Client: How does a small helical binder grip a surface made mostly of loops, where exposed nonpolar side chains sit among acids and bases? My target is a bacterial CENP-V/GFA domain-containing protein.

The target sequence is: MYTASCLCAEIEIQITGPITDIIHCHCSKCRKSTGSAYATNGFVLKQDLLIVKGESLINSYCPNTHSSRHFCQNCASPLYNENSQDPMRVRIRLGMLDSDIAERPGSHNFVTSKANWDKFNDKLPHYKGQEPHRSEAPSAAECDR

The starting binder, a 78-residue minibinder, is: GLEEQLAKASPKDLAYTIRDVRKAIELTESPELIKRYEKLYLDMIEYARKNGIDLSEYMTPEEVEEMRRFRRRLRRRQ

Predicted starting complex, target first:
């Protein structure tokens, strides 16, 4: 079981299952939504994501009819994304984790959009888009280029 | 319910969710959580069968064989 929280600690989340398909996404949307050189994202089954405190403080930004990006309305911390065509899973921002985890990232994705002021510091595969063994469904991944 | 949620899923995302539930069964030590994941796993495969969703379009032959073998094993425990 992993624990997570927003910056102001008014939202607390527990993750009771594994995190799958962890990637570093360098797309412009991920950089802007996290304020970072890339976002580290992973899938969690919805039933495994438990909001134990502050659910009423979770607000969302919906860039289209399928996608929603959830954040703390008090401190703006990004938490997880949902997609209506992938109703059983959420894509969490690993930055909210307070716990150490056993799972590891598998790749750097959308590297053609990488910030020029950051450097790779590992030997993970680089992809222009999504990693080849994940679903390419347009609405399933919020990292859509 | 579950069928209502599954009706919203694309076939690709259903297949990947089934794979993720399979991983959760391997990684979870709680017998109660394992039973919940096993039930979910079987229910999703049955939903795909009932609705004509060909999961093999989104899986390797090895993944399909593992899914069939594991499903058979779970049903014997019931």

Consultant: It has to cover the nonpolar spots without stranding charges away from water. All structures and binding changes here come from computation, with nothing measured in a lab. Every substitution is in the binder, and each trial is compared with the template, the best design so far.

Client: In the first helix, K8 rests on target P87; in the second, K23 grazes target T20 and D21. Suppose K8Q and K23S are introduced. What happens to binding?

Consultant: It is predicted to weaken, and no reliable pose emerges. Losing positive charge near target acids may hurt, but the two effects cannot be separated.

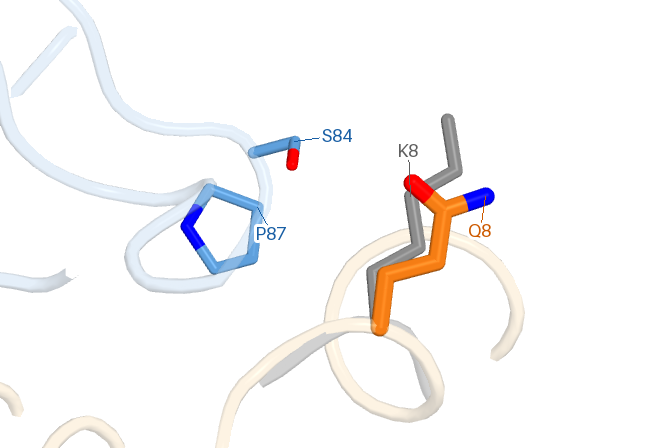
K8Q near target S84 and P87, overlaid on the template's pose, with the old side chain gray, the new one orange and target residues blue. These views use one predicted model apiece and draw its polar contacts as dashes; the text counts only contacts that most of the models share.

Client: Y16 lies against target R134 and S135, while Y37, in the third helix, packs on target D48 and hydrogen-bonds to it. How do Y16H and Y37Q affect the bound state?

Consultant: They are predicted to destabilise it, leaving the pose uncertain. Both shrink the aromatic surface, which may cost packing.

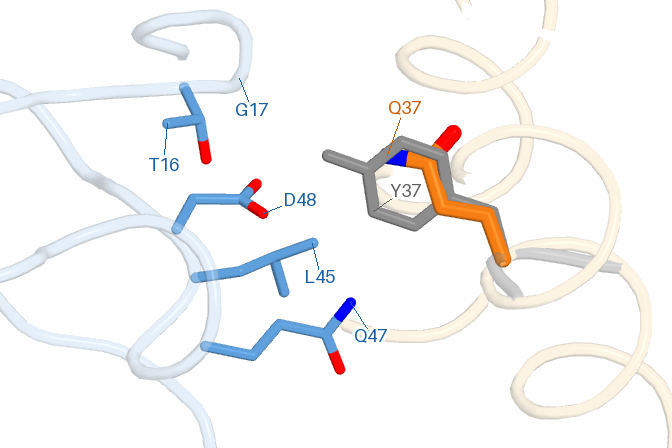
Y37Q overlaid on the template's pose, near target L45, Q47 and D48.

Client: Loop residue A9 touches target P87. Does A9I, with Y16N replacing the ring against R134 and S135, bind more or less avidly?

Consultant: Less avidly, by prediction, with no dependable placement. Isoleucine might crowd the proline, or asparagine might be too short.

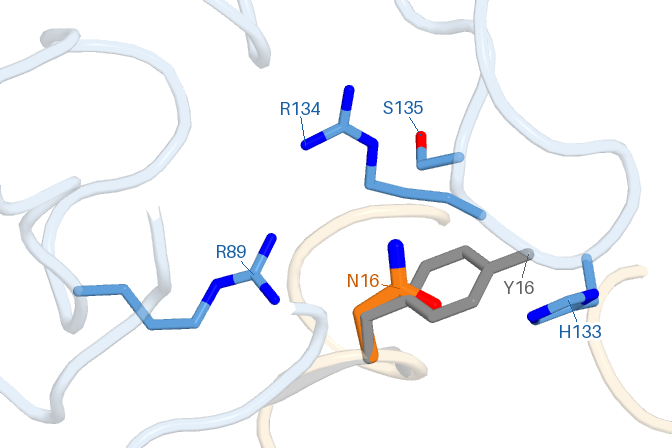
Y16N overlaid on the template's pose, near target R89, R134 and S135.

Client: K12 has no lasting contact, and R36 only brushes target Q47. Would K12R with R36F outcompete the template?

Consultant: No, it is expected to lose. Its pose is unresolved, and such sparse starting contacts do not explain why.

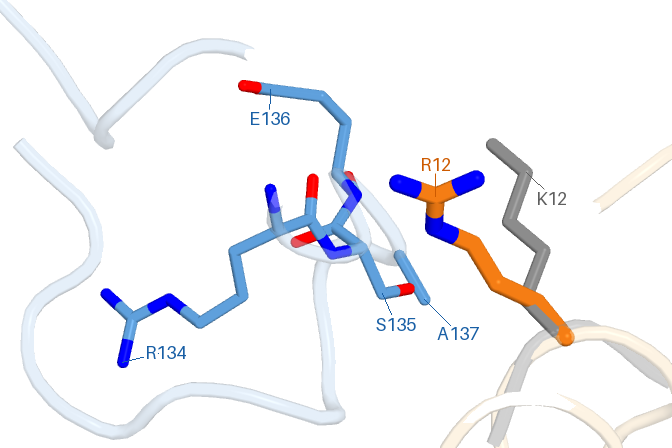
K12R overlaid on the template's pose, beside target R134 to A137.

Client: L40 packs on target M88. What happens with L40M plus Y37F, which removes the hydroxyl bonded to D48?

Consultant: Predicted binding weakens, again without a trustworthy pose. The lost hydrogen bond is a plausible cause, though methionine may contribute.

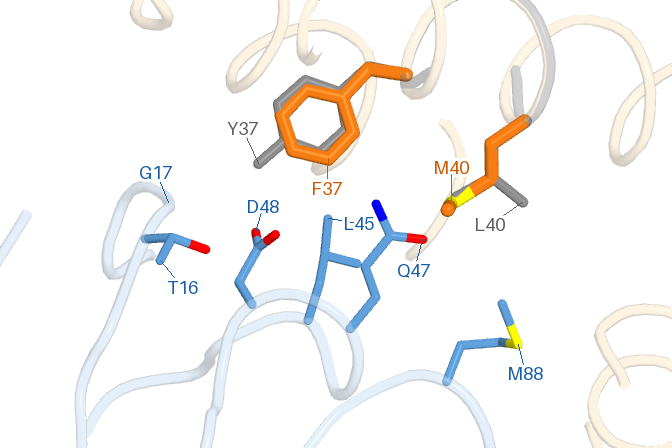
Y37F and L40M overlaid on the template's pose, near target L45, D48 and M88.

Client: D13, in the second helix, forms a salt bridge with target R89 but presses against target D86. What does D13Y do to the bound state?

Consultant: It stabilises it greatly in the prediction. Y13 packs on target Q85 and D86, and binder D20 now packs on R89. Replacing acid-to-acid repulsion with a broad neutral ring probably outweighs the lost salt bridge. This becomes the template.

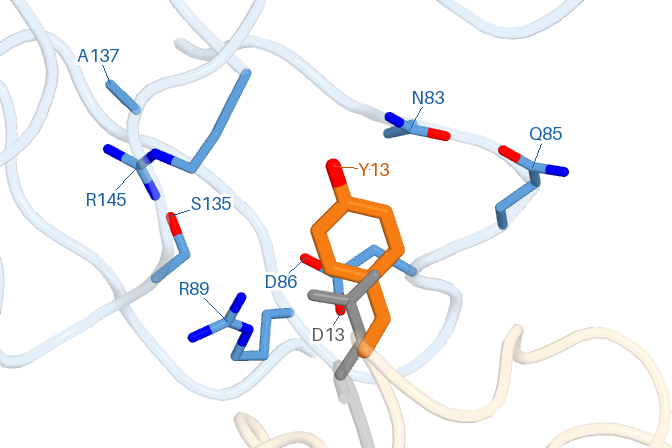
D13Y among target Q85, D86 and R89.

Client: E63, in the fourth helix, skims target H133. Is E63Q more or less avid?

Consultant: About equally avid, as modelled. Glutamine skims H133 too, so this peripheral charge seems unimportant. The template stays.

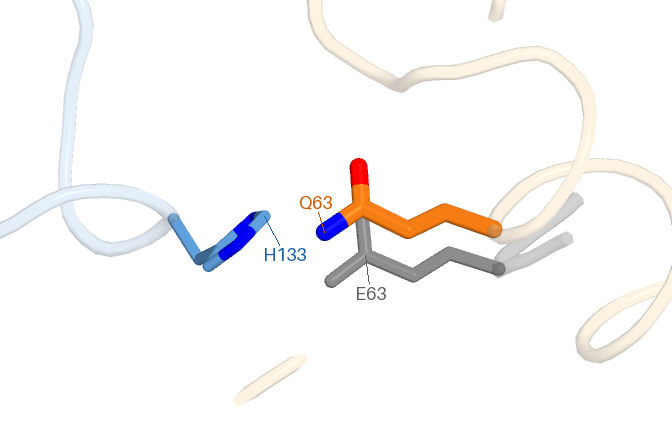
E63Q beside target H133.

Client: L6 now just reaches target M88, and Y16 rests on S135. Would L6F with Y16Q outcompete the template?

Consultant: Probably not; the predictions are evenly matched. F6 packs on M88, and Q16 hydrogen-bonds to target R89 and the R134 backbone, while binder D20 shifts its packing from R89 to target T20. Gains and losses may cancel, and neither substitution is kept.

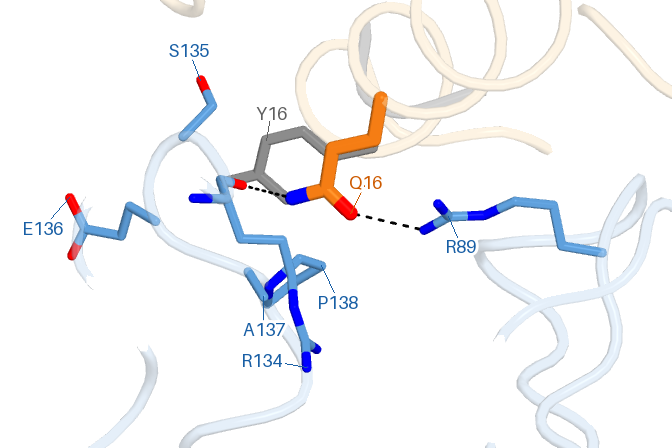
Y16Q near target R89, R134 and S135.

Client: Suppose K8R changes the lysine on P87, and E63G removes the side chain near H133. What follows?

Consultant: Predicted binding falls sharply, with no credible pose. Glycine may loosen its helix, or arginine may fit poorly against the proline.

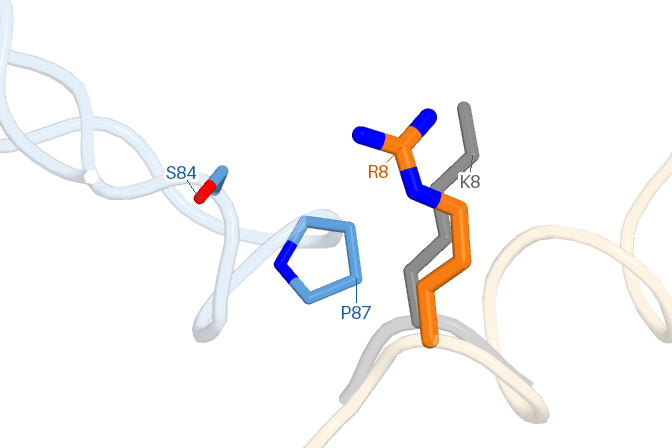
K8R overlaid on the template's pose, near target S84 and P87.

Client: Q5 packs on target M88, and R19 hydrogen-bonds to the target's H133 backbone. How would you characterise Q5M with R19V?

Consultant: The modelled bound state is stabilised. M5 covers both P87 and M88, whereas V19 makes no lasting contact. Binder Y37 gains target P18, though Y16 leaves S135 and K23 leaves target T20. Methionine plausibly suits that nonpolar patch, but the credit cannot be divided. Both enter the template.

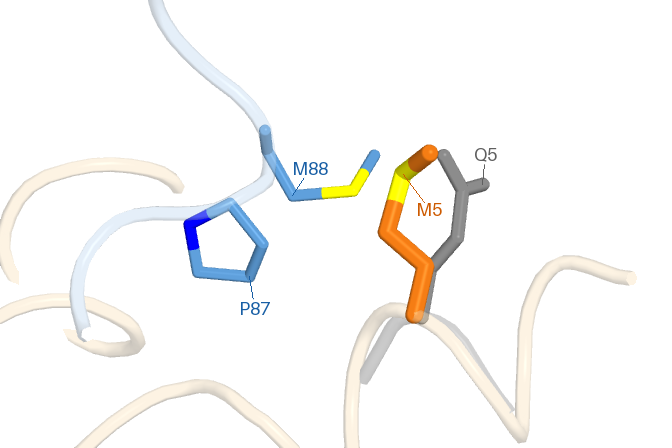
Q5M beside target P87 and M88.

Client: T17 sits against target M88 and R89, and L27 against target P18. Does T17F with L27R bind more or less avidly?

Consultant: Far less avidly, the prediction says. F17 additionally reaches target L45, but R27 abandons P18 and the binder shifts. Despite new contacts elsewhere, L2 loses M88, and M5 and A9 lose P87. The ring may act as a wedge, while arginine is a poor cover for proline.

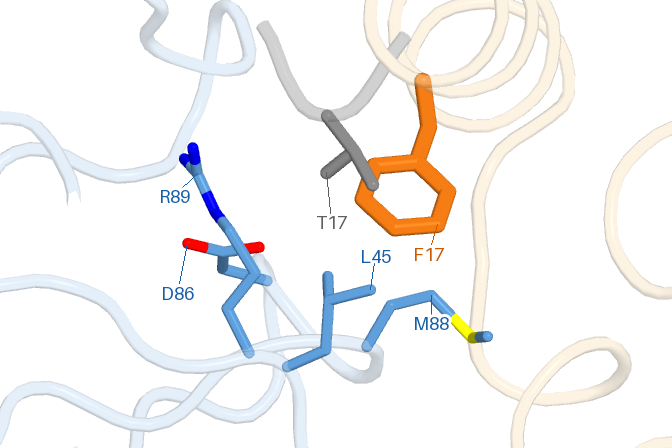
T17F among target L45, D86, M88 and R89.

Client: K8 touches P87, and Y13 lies on Q85 and D86. Would K8E with Y13L beat the template?

Consultant: No, it is expected to lose heavily. Both new residues keep the same partners, so the contacts alone do not explain it. Glutamate adds negative charge near the loop carrying D86, and leucine offers no flat face; either could matter.

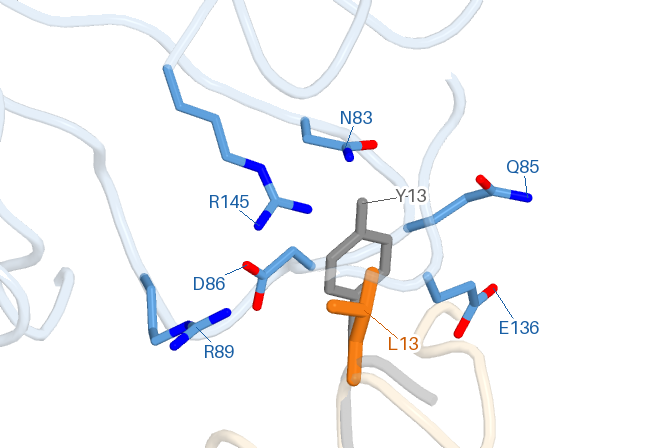
Y13L near target Q85, D86 and R89.

Client: Suppose L40K replaces the leucine on target M88. What happens?

Consultant: Binding is predicted to weaken. K40 still touches M88 and adds a hydrogen bond to target Q47, but that probably fails to repay putting a charge beside a nonpolar side chain.

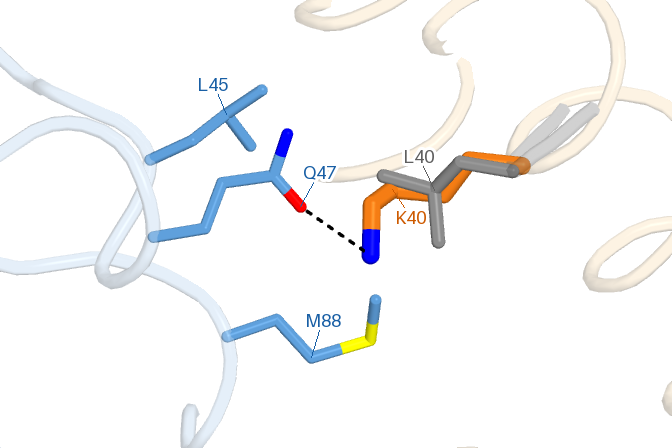
L40K near target L45, Q47 and M88.

Client: What is the impact of A9Y, at the alanine touching P87?

Consultant: The computed bound state is destabilised. Y9 spreads across target D86, P87 and M88, hydrogen-bonding to D86 and the M88 backbone, and binder M44 gains M88. However, L6 loses M88, Y13 loses D86, and binder S10 loses its backbone hydrogen bond to Q85. The bulky ring seems to displace its neighbours.

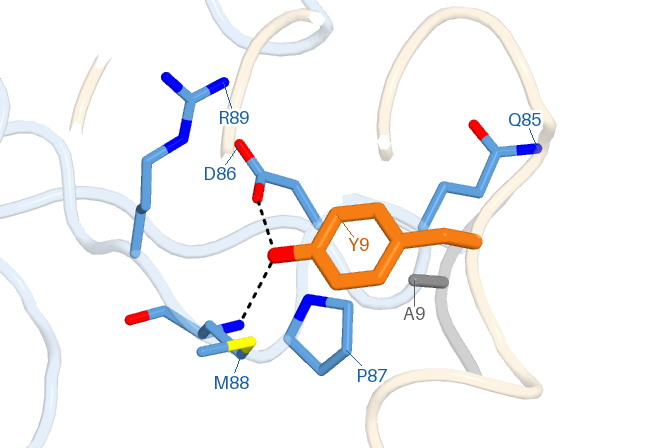
A9Y beside target Q85 to R89.

Client: S10 makes that backbone bond in the template. Binder D20 hydrogen-bonds to target T20 and forms a salt bridge with R89, close to target D21. Is S10D with D20S more or less avid?

Consultant: More avid, by prediction. D10 keeps the backbone bond and S20 hydrogen-bonds to R89, although Y16 loses its packing on R134. Serine plausibly satisfies the arginine without repelling D21, but D10 may also help. Both join the template.

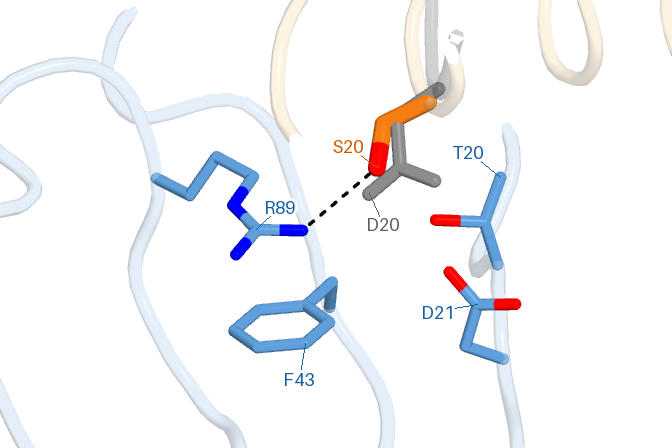
D20S among target T20, D21, F43 and R89.

Client: Would Y13W, enlarging the ring on Q85 and D86, outcompete the template?

Consultant: No, it is predicted to lose. W13 keeps those partners and also reaches target E136 and P138. The contacts give no clear reason; tyrosine's size or hydroxyl may suit this polar spot better.

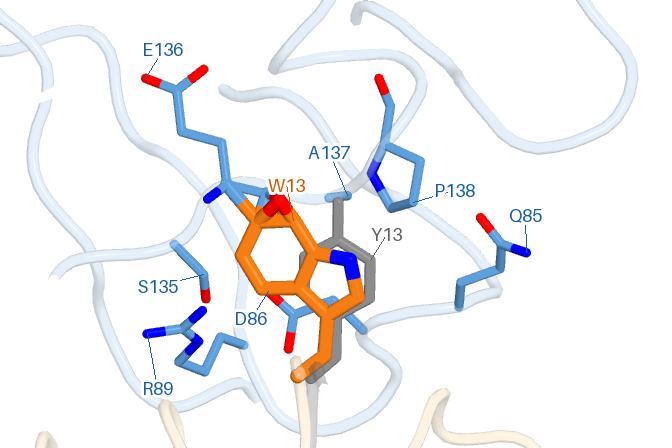
Y13W near target Q85, D86, E136 and P138.

Client: L27 covers P18, while loop residue Y58 has no regular target partner. Suppose we introduce L27Y and Y58M?

Consultant: Expected binding drops steeply. Y27 stays on P18 and M58 remains out of contact, but Y37 stops packing on D48. The larger residue may disturb that corner, or Y58 may support the binder's own fold.

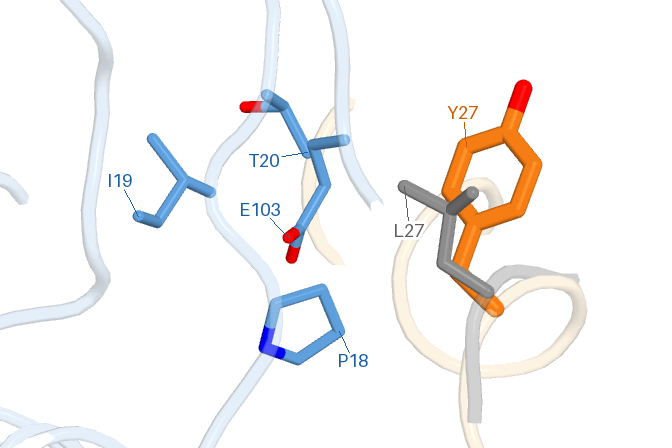
L27Y near target P18, I19 and T20.

Client: D10 bonds through its backbone to Q85, and K23 now forms a salt bridge with target D21. How do D10H and K23Y affect the bound state?

Consultant: They strongly destabilise it in the prediction, and no convincing pose remains. Tyrosine cannot replace the salt bridge, and histidine might disturb the binder's loop.

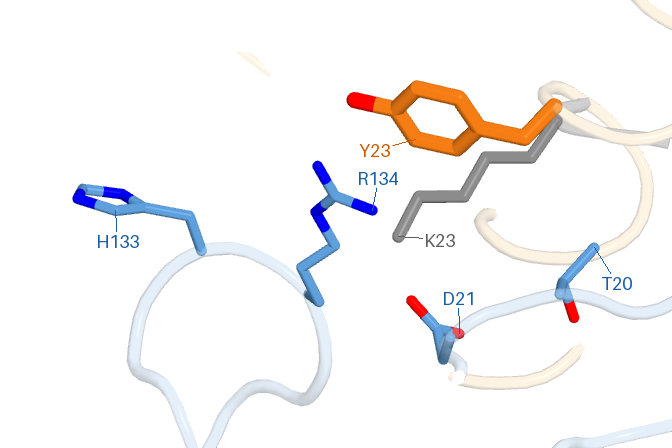
K23Y overlaid on the template's pose, near target T20, D21, H133 and R134.

Client: Y37 packs on target P18, L45 and D48, hydrogen-bonding to the last, and E63 skims H133. Is Y37Q with E63Q more or less avid?

Consultant: Much less avid, as computed. Q37 merely grazes P18, and Q63 brushes H133 and R134; binder S20 gains a hydrogen bond to S135. Since E63Q alone changed little on an earlier template, losing the tyrosine is the likely cause.

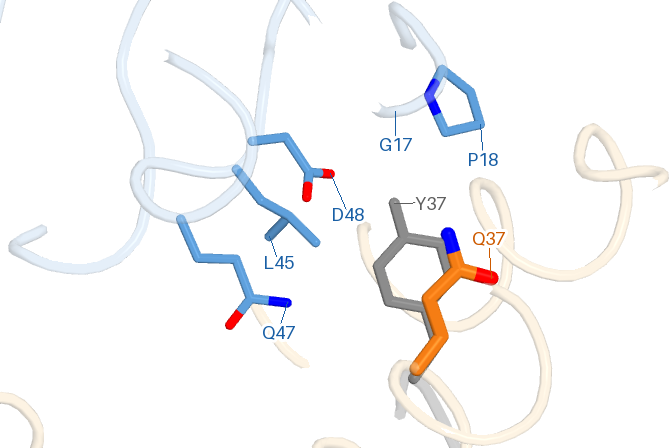
Y37Q near target P18, L45 and D48.

Client: Which design comes out best overall?

Consultant: The one carrying Q5M, S10D, D13Y, R19V and D20S. It has a confidently modelled interface and is predicted to bind far better than the start.

Its sequence is: GLEEMLAKADPKYLAYTIVSVRKAIELTESPELIKRYEKLYLDMIEYARKNGIDLSEYMTPEEVEEMRRFRRRLRRRQ

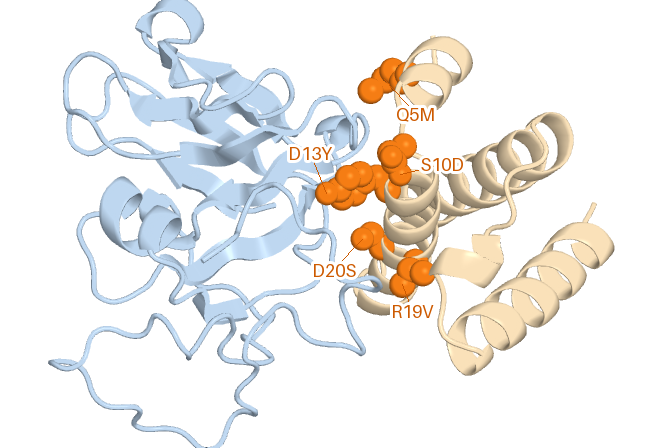
The final complex, with the target pale blue, the binder pale orange and side chains that differ from the start as orange spheres.

Client: What does this target want from a binder?

Consultant: The predictions favor nonpolar cover for target P87 and M88, from binder L2, M5, L6, A9 and L40, and for target P18 and L45, from V21, A24, L27 and Y37. They favor tyrosine at binder position 13, against Q85 and D86, and at 37, where it both packs and hydrogen-bonds to D48. Around these sit a backbone bond from position 10 to Q85, small polar T17 and S20 by target R89, and positive K23 and R36 facing target D21 and D48.

They disfavor an acid pressed against D86, lysine at 40, and bulk at 9 or tryptophan at 13. From paired substitutions only, they also caution against an acid at 20, a large ring at 17, and replacing K8 or L27. Extra contacts alone are no sign of better predicted binding, especially when they displace existing ones.